# Substitutions in a minibinder against a VRR-NUC domain

This site on a bacterial VRR-NUC domain-containing protein is rich in aromatic and aliphatic side chains, interspersed with polar and charged groups. A binder has to cover that uneven, oily surface while leaving polar groups access to water or a bonding partner.

Target sequence: MNEHSFVKSVHRVLPSSVYRWKIHDTYTGGVPDALYCGPKGLLFVEYKWVTLPKRSTTLVKFGISKLQLEWLDRFEMYGQHVMVAIGHSLGVLILVKGQWHSSFSSAKVIELSVSRKEFIDGIVSHTQG

Starting binder, 93 residues: SLEDELADAFMNLMVGKALKFLGENAEKLTTPEAIARFMAQVKEDLRRDFLGESASDENKEVARVPFNLTGVTFDDIFSVVQAFVLTAIDLNQ

Structure prediction before any mutation:
Amino acid sequence: MNEHSFVKSVHRVLPSSVYRWKIHDTYTGGVPDALYCGPKGLLFVEYKWVTLPKRSTTLVKFGISKLQLEWLDRFEMYGQHVMVAIGHSLGVLILVKGQWHSSFSSAKVIELSVSRKEFIDGIVSHTQG
Amino acid sequence: SLEDELADAFMNLMVGKALKFLGENAEKLTTPEAIARFMAQVKEDLRRDFLGESASDENKEVARVPFNLTGVTFDDIFSVVQAFVLTAIDLNQ
């Protein structure tokens, strides 16, 4: 599985009542991948896919570019709800409130991750109420 | 679906229009007051497009369909446009 297939798997399962704007990066190259919309709220998500290191203490590289970090920070500062979803073989690590600047060991990513279903339910809860 | 495609086209048009207008006026946006006036003008222009009151043919069908069905308001759409524009200003400075 890769980032593209991870995103596709999420969108296949999302209820049709959640509008999803697939943001094609025609602007600067740092804009988050998607905006999810509903009557309760809006949610920007940047998607990443990682293969976790075998060694539990190795820091995981998420592949978030400097420009992506700047867009995530500013969108949050300008009042948008923003997250990074790090997909991996054991679940999804959800980064919020500037956590996309933090470093995480392989063990910590596993410990803090939720299931893909829990991640999708979070999108629905945020947008639908 | 056709409704999703229309909503995507509308979102792309709204954000794209705002960023195009930013590019045409960027040298004038040197103070918080100038930026606030610019955002107010963008908001009014986009409100007309969202409500379908504009003469723009490319906006009419898009504006009538997608957001009544999802509960998304004009204020929601503008908050997104504003985040895009203000971020673009910050990163271009």

All structures and binding outcomes here come from computer models, with nothing measured. The starting binder meets the target mainly through helices 1 and 4. Each variant makes substitutions in the incumbent, the best binder so far, and is compared with it.

## N12S and F84M

Binder Asn12 hydrogen-bonds to target Trp21, while binder Phe84 nestles among target Trp21, Ile23, Tyr27, Val31, Phe44, Trp71 and Phe75. The variant shows poorer predicted binding. Ser12 only grazes target His24, and Met84 keeps just Ile23, Val31 and Phe75. Either the lost hydrogen bond or the lost ring could be responsible.

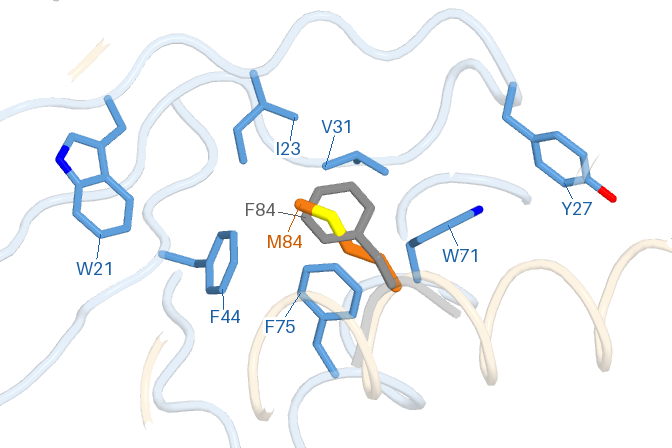
F84M among target Trp21, Phe44, Trp71 and Phe75, with the old side chain gray, the new one orange and target residues blue. Throughout, dashed lines are the polar contacts of just the one model drawn; a bond that most other predictions lack is treated as absent in the text.

## A83T

Binder Ala83 rests against target Phe75 and Gln80. This variant is predicted to bind less tightly than the incumbent. Threonine keeps both neighbors and adds a hydrogen bond to Gln80, which may not repay the cost of taking its hydroxyl out of water.

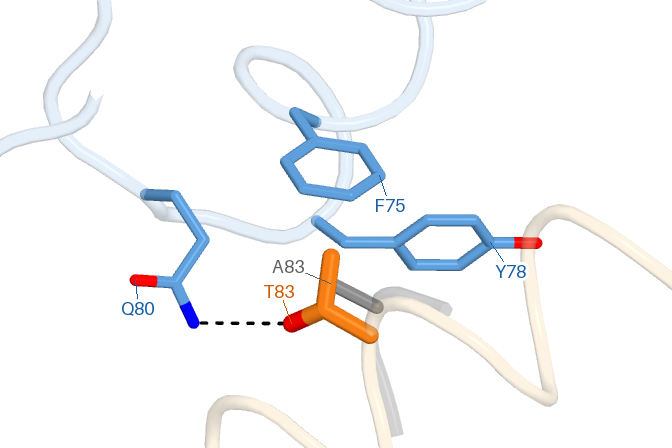
A83T with target Phe75, Tyr78 and Gln80.

## V72L

Binder Val72, in a loop, touches target Cys37. V72L is a predicted loss for binding. Leucine keeps that contact, but others vanish, including binder Ala7's backbone hydrogen bond to target Tyr19 and binder Phe84's contact with target Phe44. The longer side chain may shift how the binder sits.

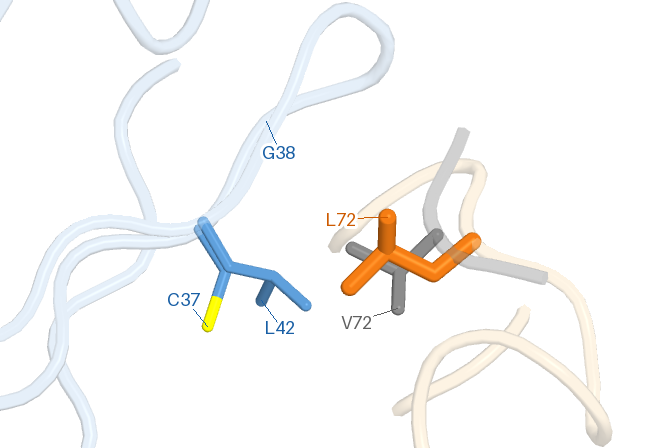
V72L with target Cys37, Gly38 and Leu42.

## L91V

Binder Leu91, near the end of helix 4, lies against target Glu70 and Trp71. Modeled binding is judged equivalent, and the incumbent stays. Valine reaches both residues, so leucine's extra length seems dispensable.

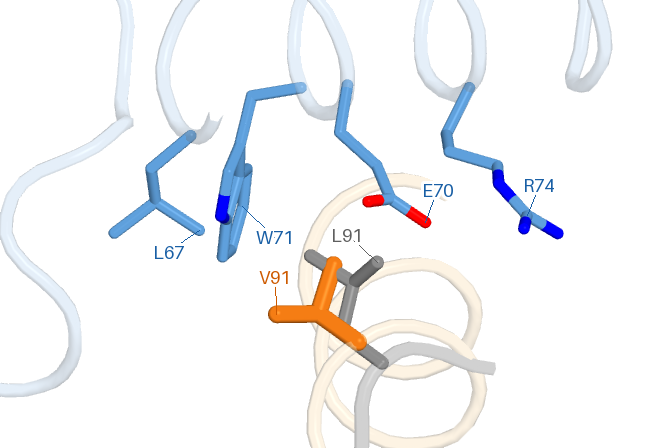
L91V with target Leu67, Glu70, Trp71 and Arg74.

## L19Y and A88S

Binder Leu19 touches target Tyr27, while binder Ala88 has no lasting target contact. The pair improves predicted binding, and this variant becomes the incumbent.

The binder's new Tyr19 stays against Tyr27, and Ser88 brushes target Trp71. Binder Val65 and Pro66 now reach the target's own Tyr19, while binder Asp8 trades its hydrogen bonds to that residue for one to the backbone of target Lys22. Ring-to-ring contact at Tyr27 may help, but neither substitution is tested alone.

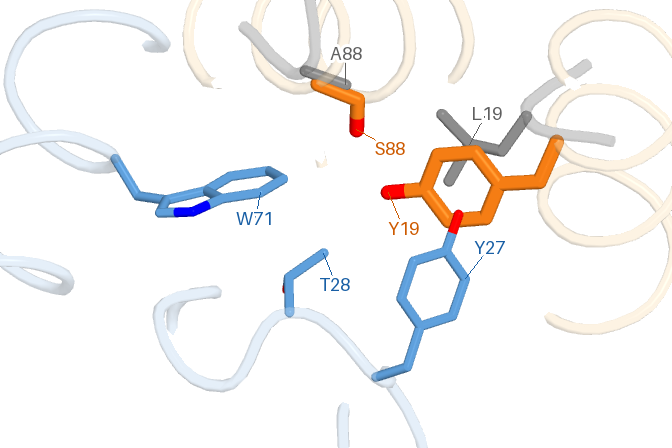
L19Y and A88S with target Tyr27, Thr28 and Trp71.

## Y19V and D90V

Binder Tyr19 contacts target Tyr27, and binder Asp90 forms a salt bridge with target Arg74 and a hydrogen bond to target Tyr78. The variant shows far poorer predicted binding. The model cannot place it reliably, so its contacts are unknown. Valine offers neither a ring nor a carboxylate, and either loss could matter.

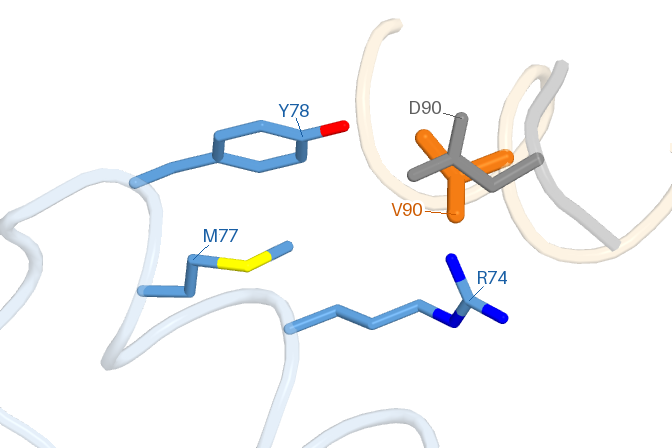
D90V with target Arg74, Met77 and Tyr78.

## V15F and A83S

Binder Val15 touches target Trp21, and binder Ala83 meets target Phe75 and Gln80. This variant is expected to bind less tightly than the incumbent. Both new residues keep those neighbors, and Ser83 hydrogen-bonds to Gln80, but binder Asn12 loses its bond to Trp21. The bulkier Phe15 may disturb helix 1, or the hydroxyl may be costly, as suspected for A83T.

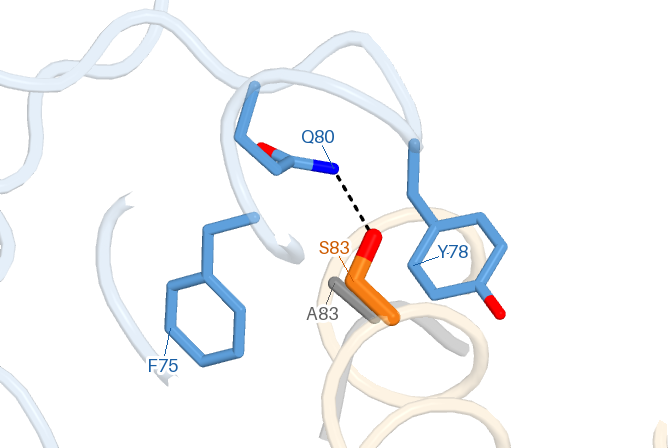
A83S with target Phe75, Tyr78 and Gln80.

## D76L

Binder Asp76 lies against target Leu42. D76L is a loss for modeled binding. Leucine still touches Leu42, while binder Val65 loses target Tyr19. Pairing two leucines looks attractive, but this position early in helix 4 may prefer a small polar group. The contacts offer no clear explanation.

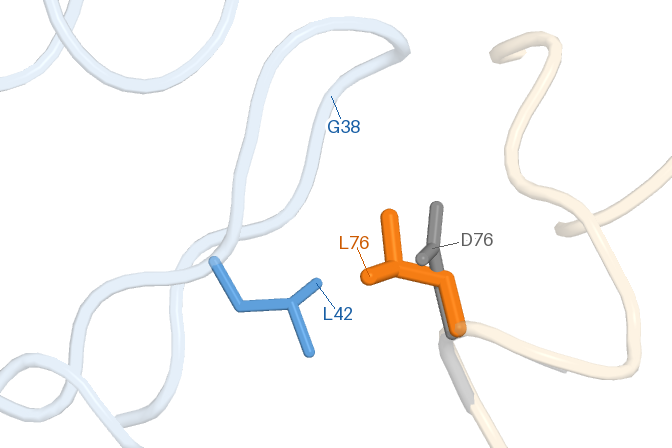
D76L with target Gly38 and Leu42.

## N12H

Binder Asn12 hydrogen-bonds to target Trp21. Against the incumbent, the variant's predicted binding is judged worse. Histidine bonds to target Tyr27 instead, and the links from binder Asp8 to target Lys22 and binder Val65 to target Tyr19 disappear. Asparagine's compact amide probably suits Trp21 better.

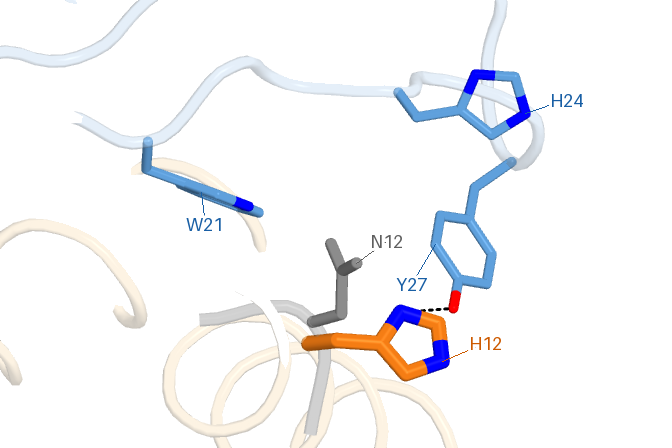
N12H with target Trp21, His24 and Tyr27.

## V65W and D76L

Binder Val65 touches target Tyr19, and binder Asp76 touches target Leu42. Together the substitutions greatly weaken predicted binding. Leu76 keeps its neighbor, but Trp65 finds no stable partner, and binder Met11, Val72 and Phe84 lose target Tyr19, Cys37 and Phe44, respectively. D76L alone costs less, which suggests that the bulky tryptophan adds to the damage.

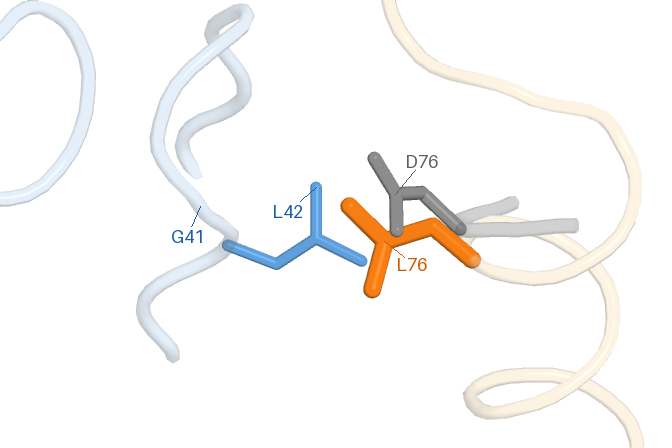
D76L with target Gly41 and Leu42.

## Y19M and S88D

Binder Tyr19 rests on target Tyr27, and binder Ser88 just reaches target Trp71. The variant shows poorer computed binding. Met19 retains Tyr27, and Asp88 skims target Thr28 and Trp71. Binder Asn12 gains a bond to target His24, but binder Val65 and Pro66 leave target Tyr19. Removing the ring or placing a charge beside tryptophan could each be unfavorable.

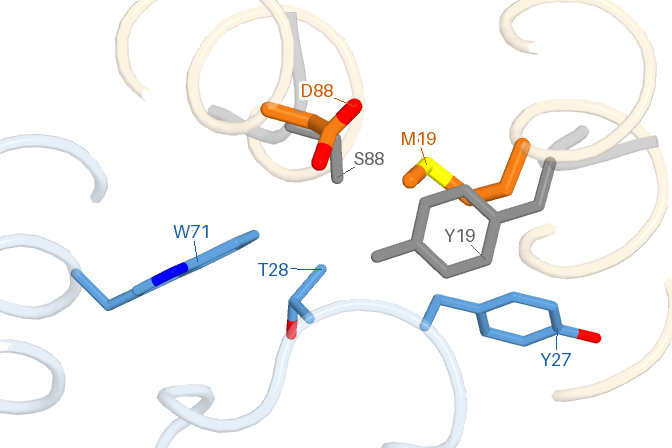
Y19M and S88D with target Tyr27, Thr28 and Trp71.

## M11L and A83L

Binder Met11 spans target Tyr19 and Trp21, while binder Ala83 abuts target Phe75 and Gln80. This variant is predicted to bind far less tightly than the incumbent. No trustworthy arrangement of the complex emerges. Leucine may be too large at 83 or the wrong shape at 11.

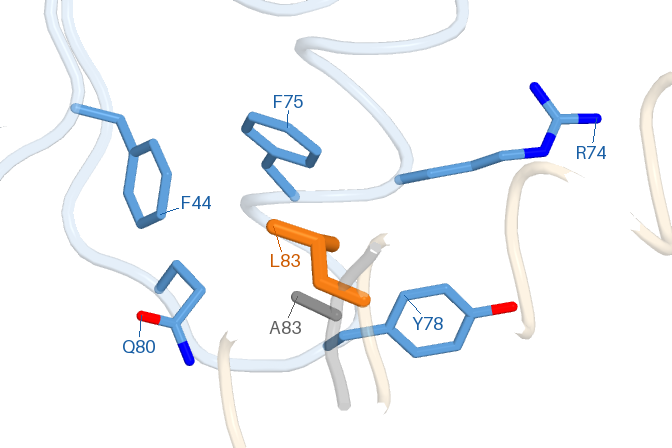
A83L with target Phe44, Phe75, Tyr78 and Gln80.

## A7R and N12D

Binder Ala7 touches target Tyr19 and shares a backbone hydrogen bond with it, and binder Asn12 bonds to target Trp21. The pair is a predicted loss for binding. Arg7 and Asp12 preserve these interactions, but binder Val65 and Pro66 lose target Tyr19, and binder Asp8 switches to it from target Lys22. Arginine may crowd that tyrosine, or the new charges may be costly to bury.

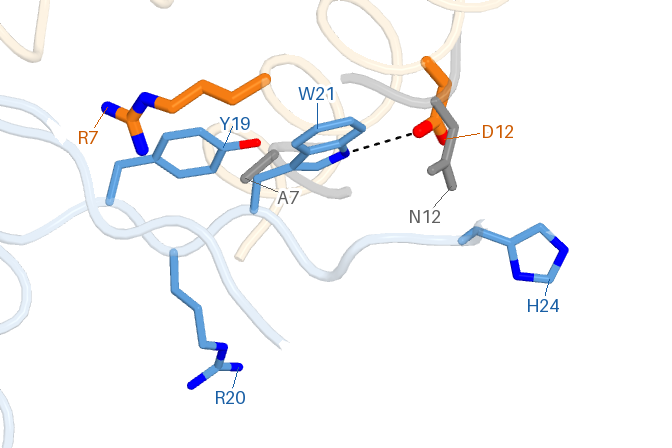
A7R and N12D with target Tyr19, Arg20, Trp21 and His24.

## P66F

Binder Pro66, in helix 3, touches target Tyr19. The variant's modeled binding is judged better, making it the incumbent.

Phe66 keeps the contact, and binder Leu69 joins it. Binder Asp8 regains its hydrogen bonds to target Tyr19 while leaving Trp21 and Lys22, and binder Ala7 loses its backbone bond. Phenylalanine probably covers the tyrosine ring better, and replacing proline, which lacks a backbone NH, may also steady the helix.

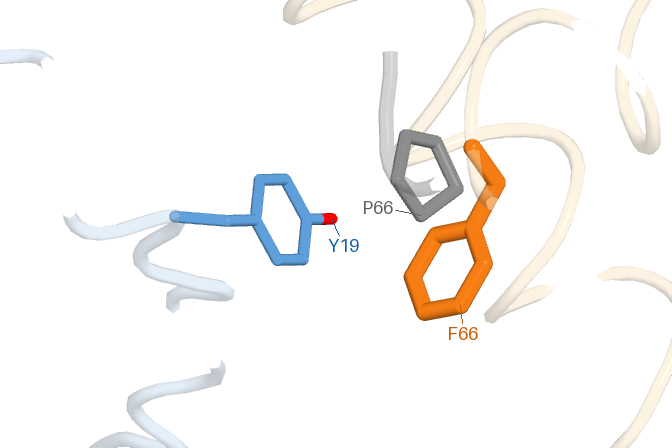
P66F with target Tyr19.

## S56T and D57E

Binder Ser56 and Asp57, at the approach to helix 3, have no persistent target partners. The substitutions have essentially no effect on predicted binding and are not kept. The new residues also stay clear of the target, as expected for conservative changes outside the interface, although binder Val15 and Tyr19 lose contact with target Tyr27.

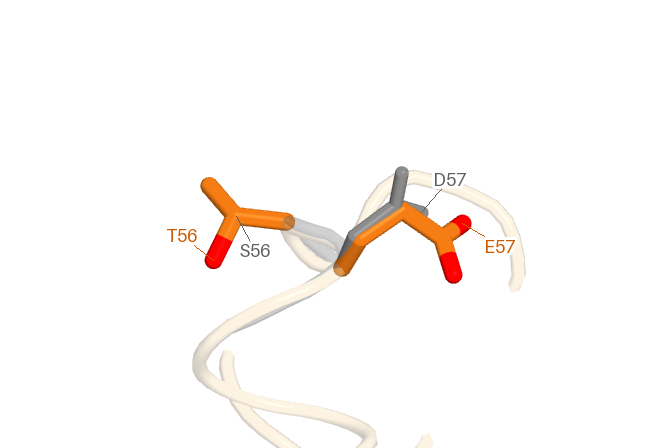
S56T and D57E, with no target residue near enough to draw.

## D8N

Binder Asp8 hydrogen-bonds to target Tyr19, partly through backbone atoms. The variant shows roughly unchanged predicted binding, so Asp8 stays. Asparagine makes the same bonds, suggesting that the negative charge is unnecessary.

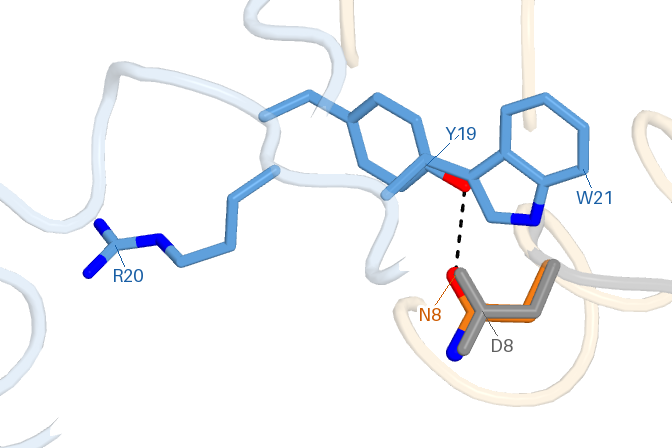
D8N with target Tyr19, Arg20 and Trp21.

## D76N

In the incumbent, binder Asp76 only brushes target Leu42. This variant is expected to bind about as tightly and is not adopted. Asparagine makes the same glancing contact. Taken with D76L, this suggests that small size or polarity matters more here than charge.

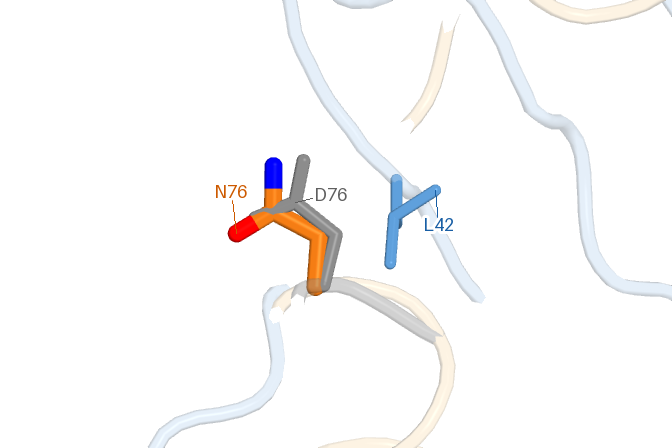
D76N with target Leu42.

## V15I and A83V

Binder Val15 now touches target Tyr27, and binder Ala83 still meets target Phe75 and Gln80. The pair is about neutral for predicted binding, and the incumbent stands. Ile15 contacts target Trp21 instead, while Val83 adds target Tyr78. Valine is close to threonine in size, which points to polarity as the problem with A83T, though V15I could be masking a cost.

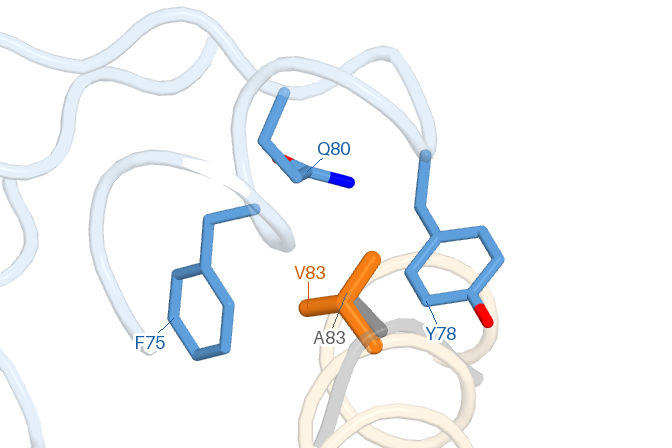
A83V with target Phe75, Tyr78 and Gln80.

## F84W

Binder Phe84 is surrounded by target Trp21, Ile23, Val31, Phe44, Trp71 and Phe75. Computed binding is judged equivalent, so phenylalanine stays. Tryptophan gives up Phe44, reaches target Asp25 and keeps the rest. The pocket seems to accept a larger ring without rewarding it.

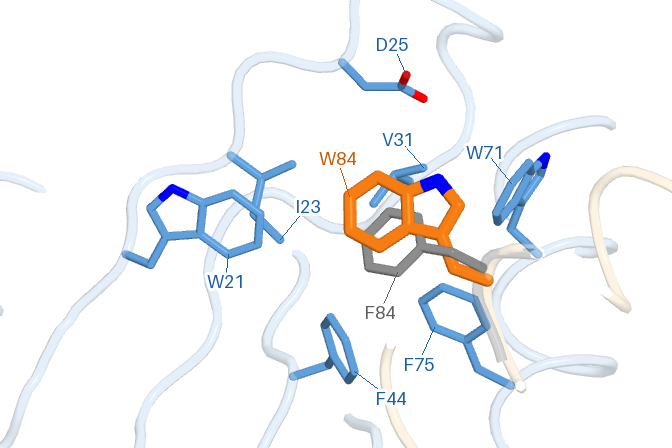
F84W among target Trp21, Asp25, Phe44, Trp71 and Phe75.

## The final design and what this target wants

The best design carries L19Y, A88S and P66F. Its complex is modeled with confidence, and it is predicted to bind far better than the starting binder.

Final binder: SLEDELADAFMNLMVGKAYKFLGENAEKLTTPEAIARFMAQVKEDLRRDFLGESASDENKEVARVFFNLTGVTFDDIFSVVQAFVLTSIDLNQ

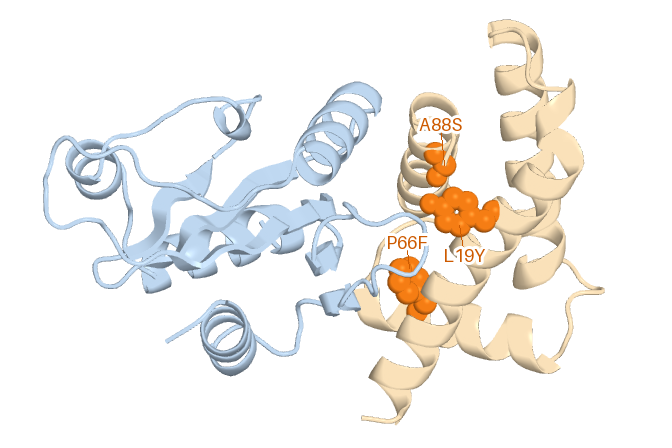
The whole final complex, with the target pale blue, the binder pale orange and side chains that differ from the start as orange spheres.

The predictions favor an aromatic residue, phenylalanine or tryptophan, at binder position 84 in the hydrophobic pocket. Binder Val80 and Thr87 flank it, and leucine or valine serves at 91. Binder Asp90 pairs with target Arg74 and Tyr78, and binder Ser79 bonds to target Gln80, though neither contribution is isolated.

Away from helix 4, the clearest predicted gain is binder Phe66 against target Tyr19. Binder Tyr19 against target Tyr27 is favored in combination with Ser88. The models also support binder Asn12 facing target Trp21, aspartate or asparagine at binder positions 8 and 76, and a small nonpolar residue at 83.

The predictions argue against a hydroxyl at binder position 83, histidine at 12 and leucine at 72 or 76. Tryptophan at 65 and leucine at 83 are also suspect, although each appears only in a pair. An added hydrogen bond or a larger hydrophobic group is not enough in itself, and is best judged by whether the rest of the modeled interface holds together.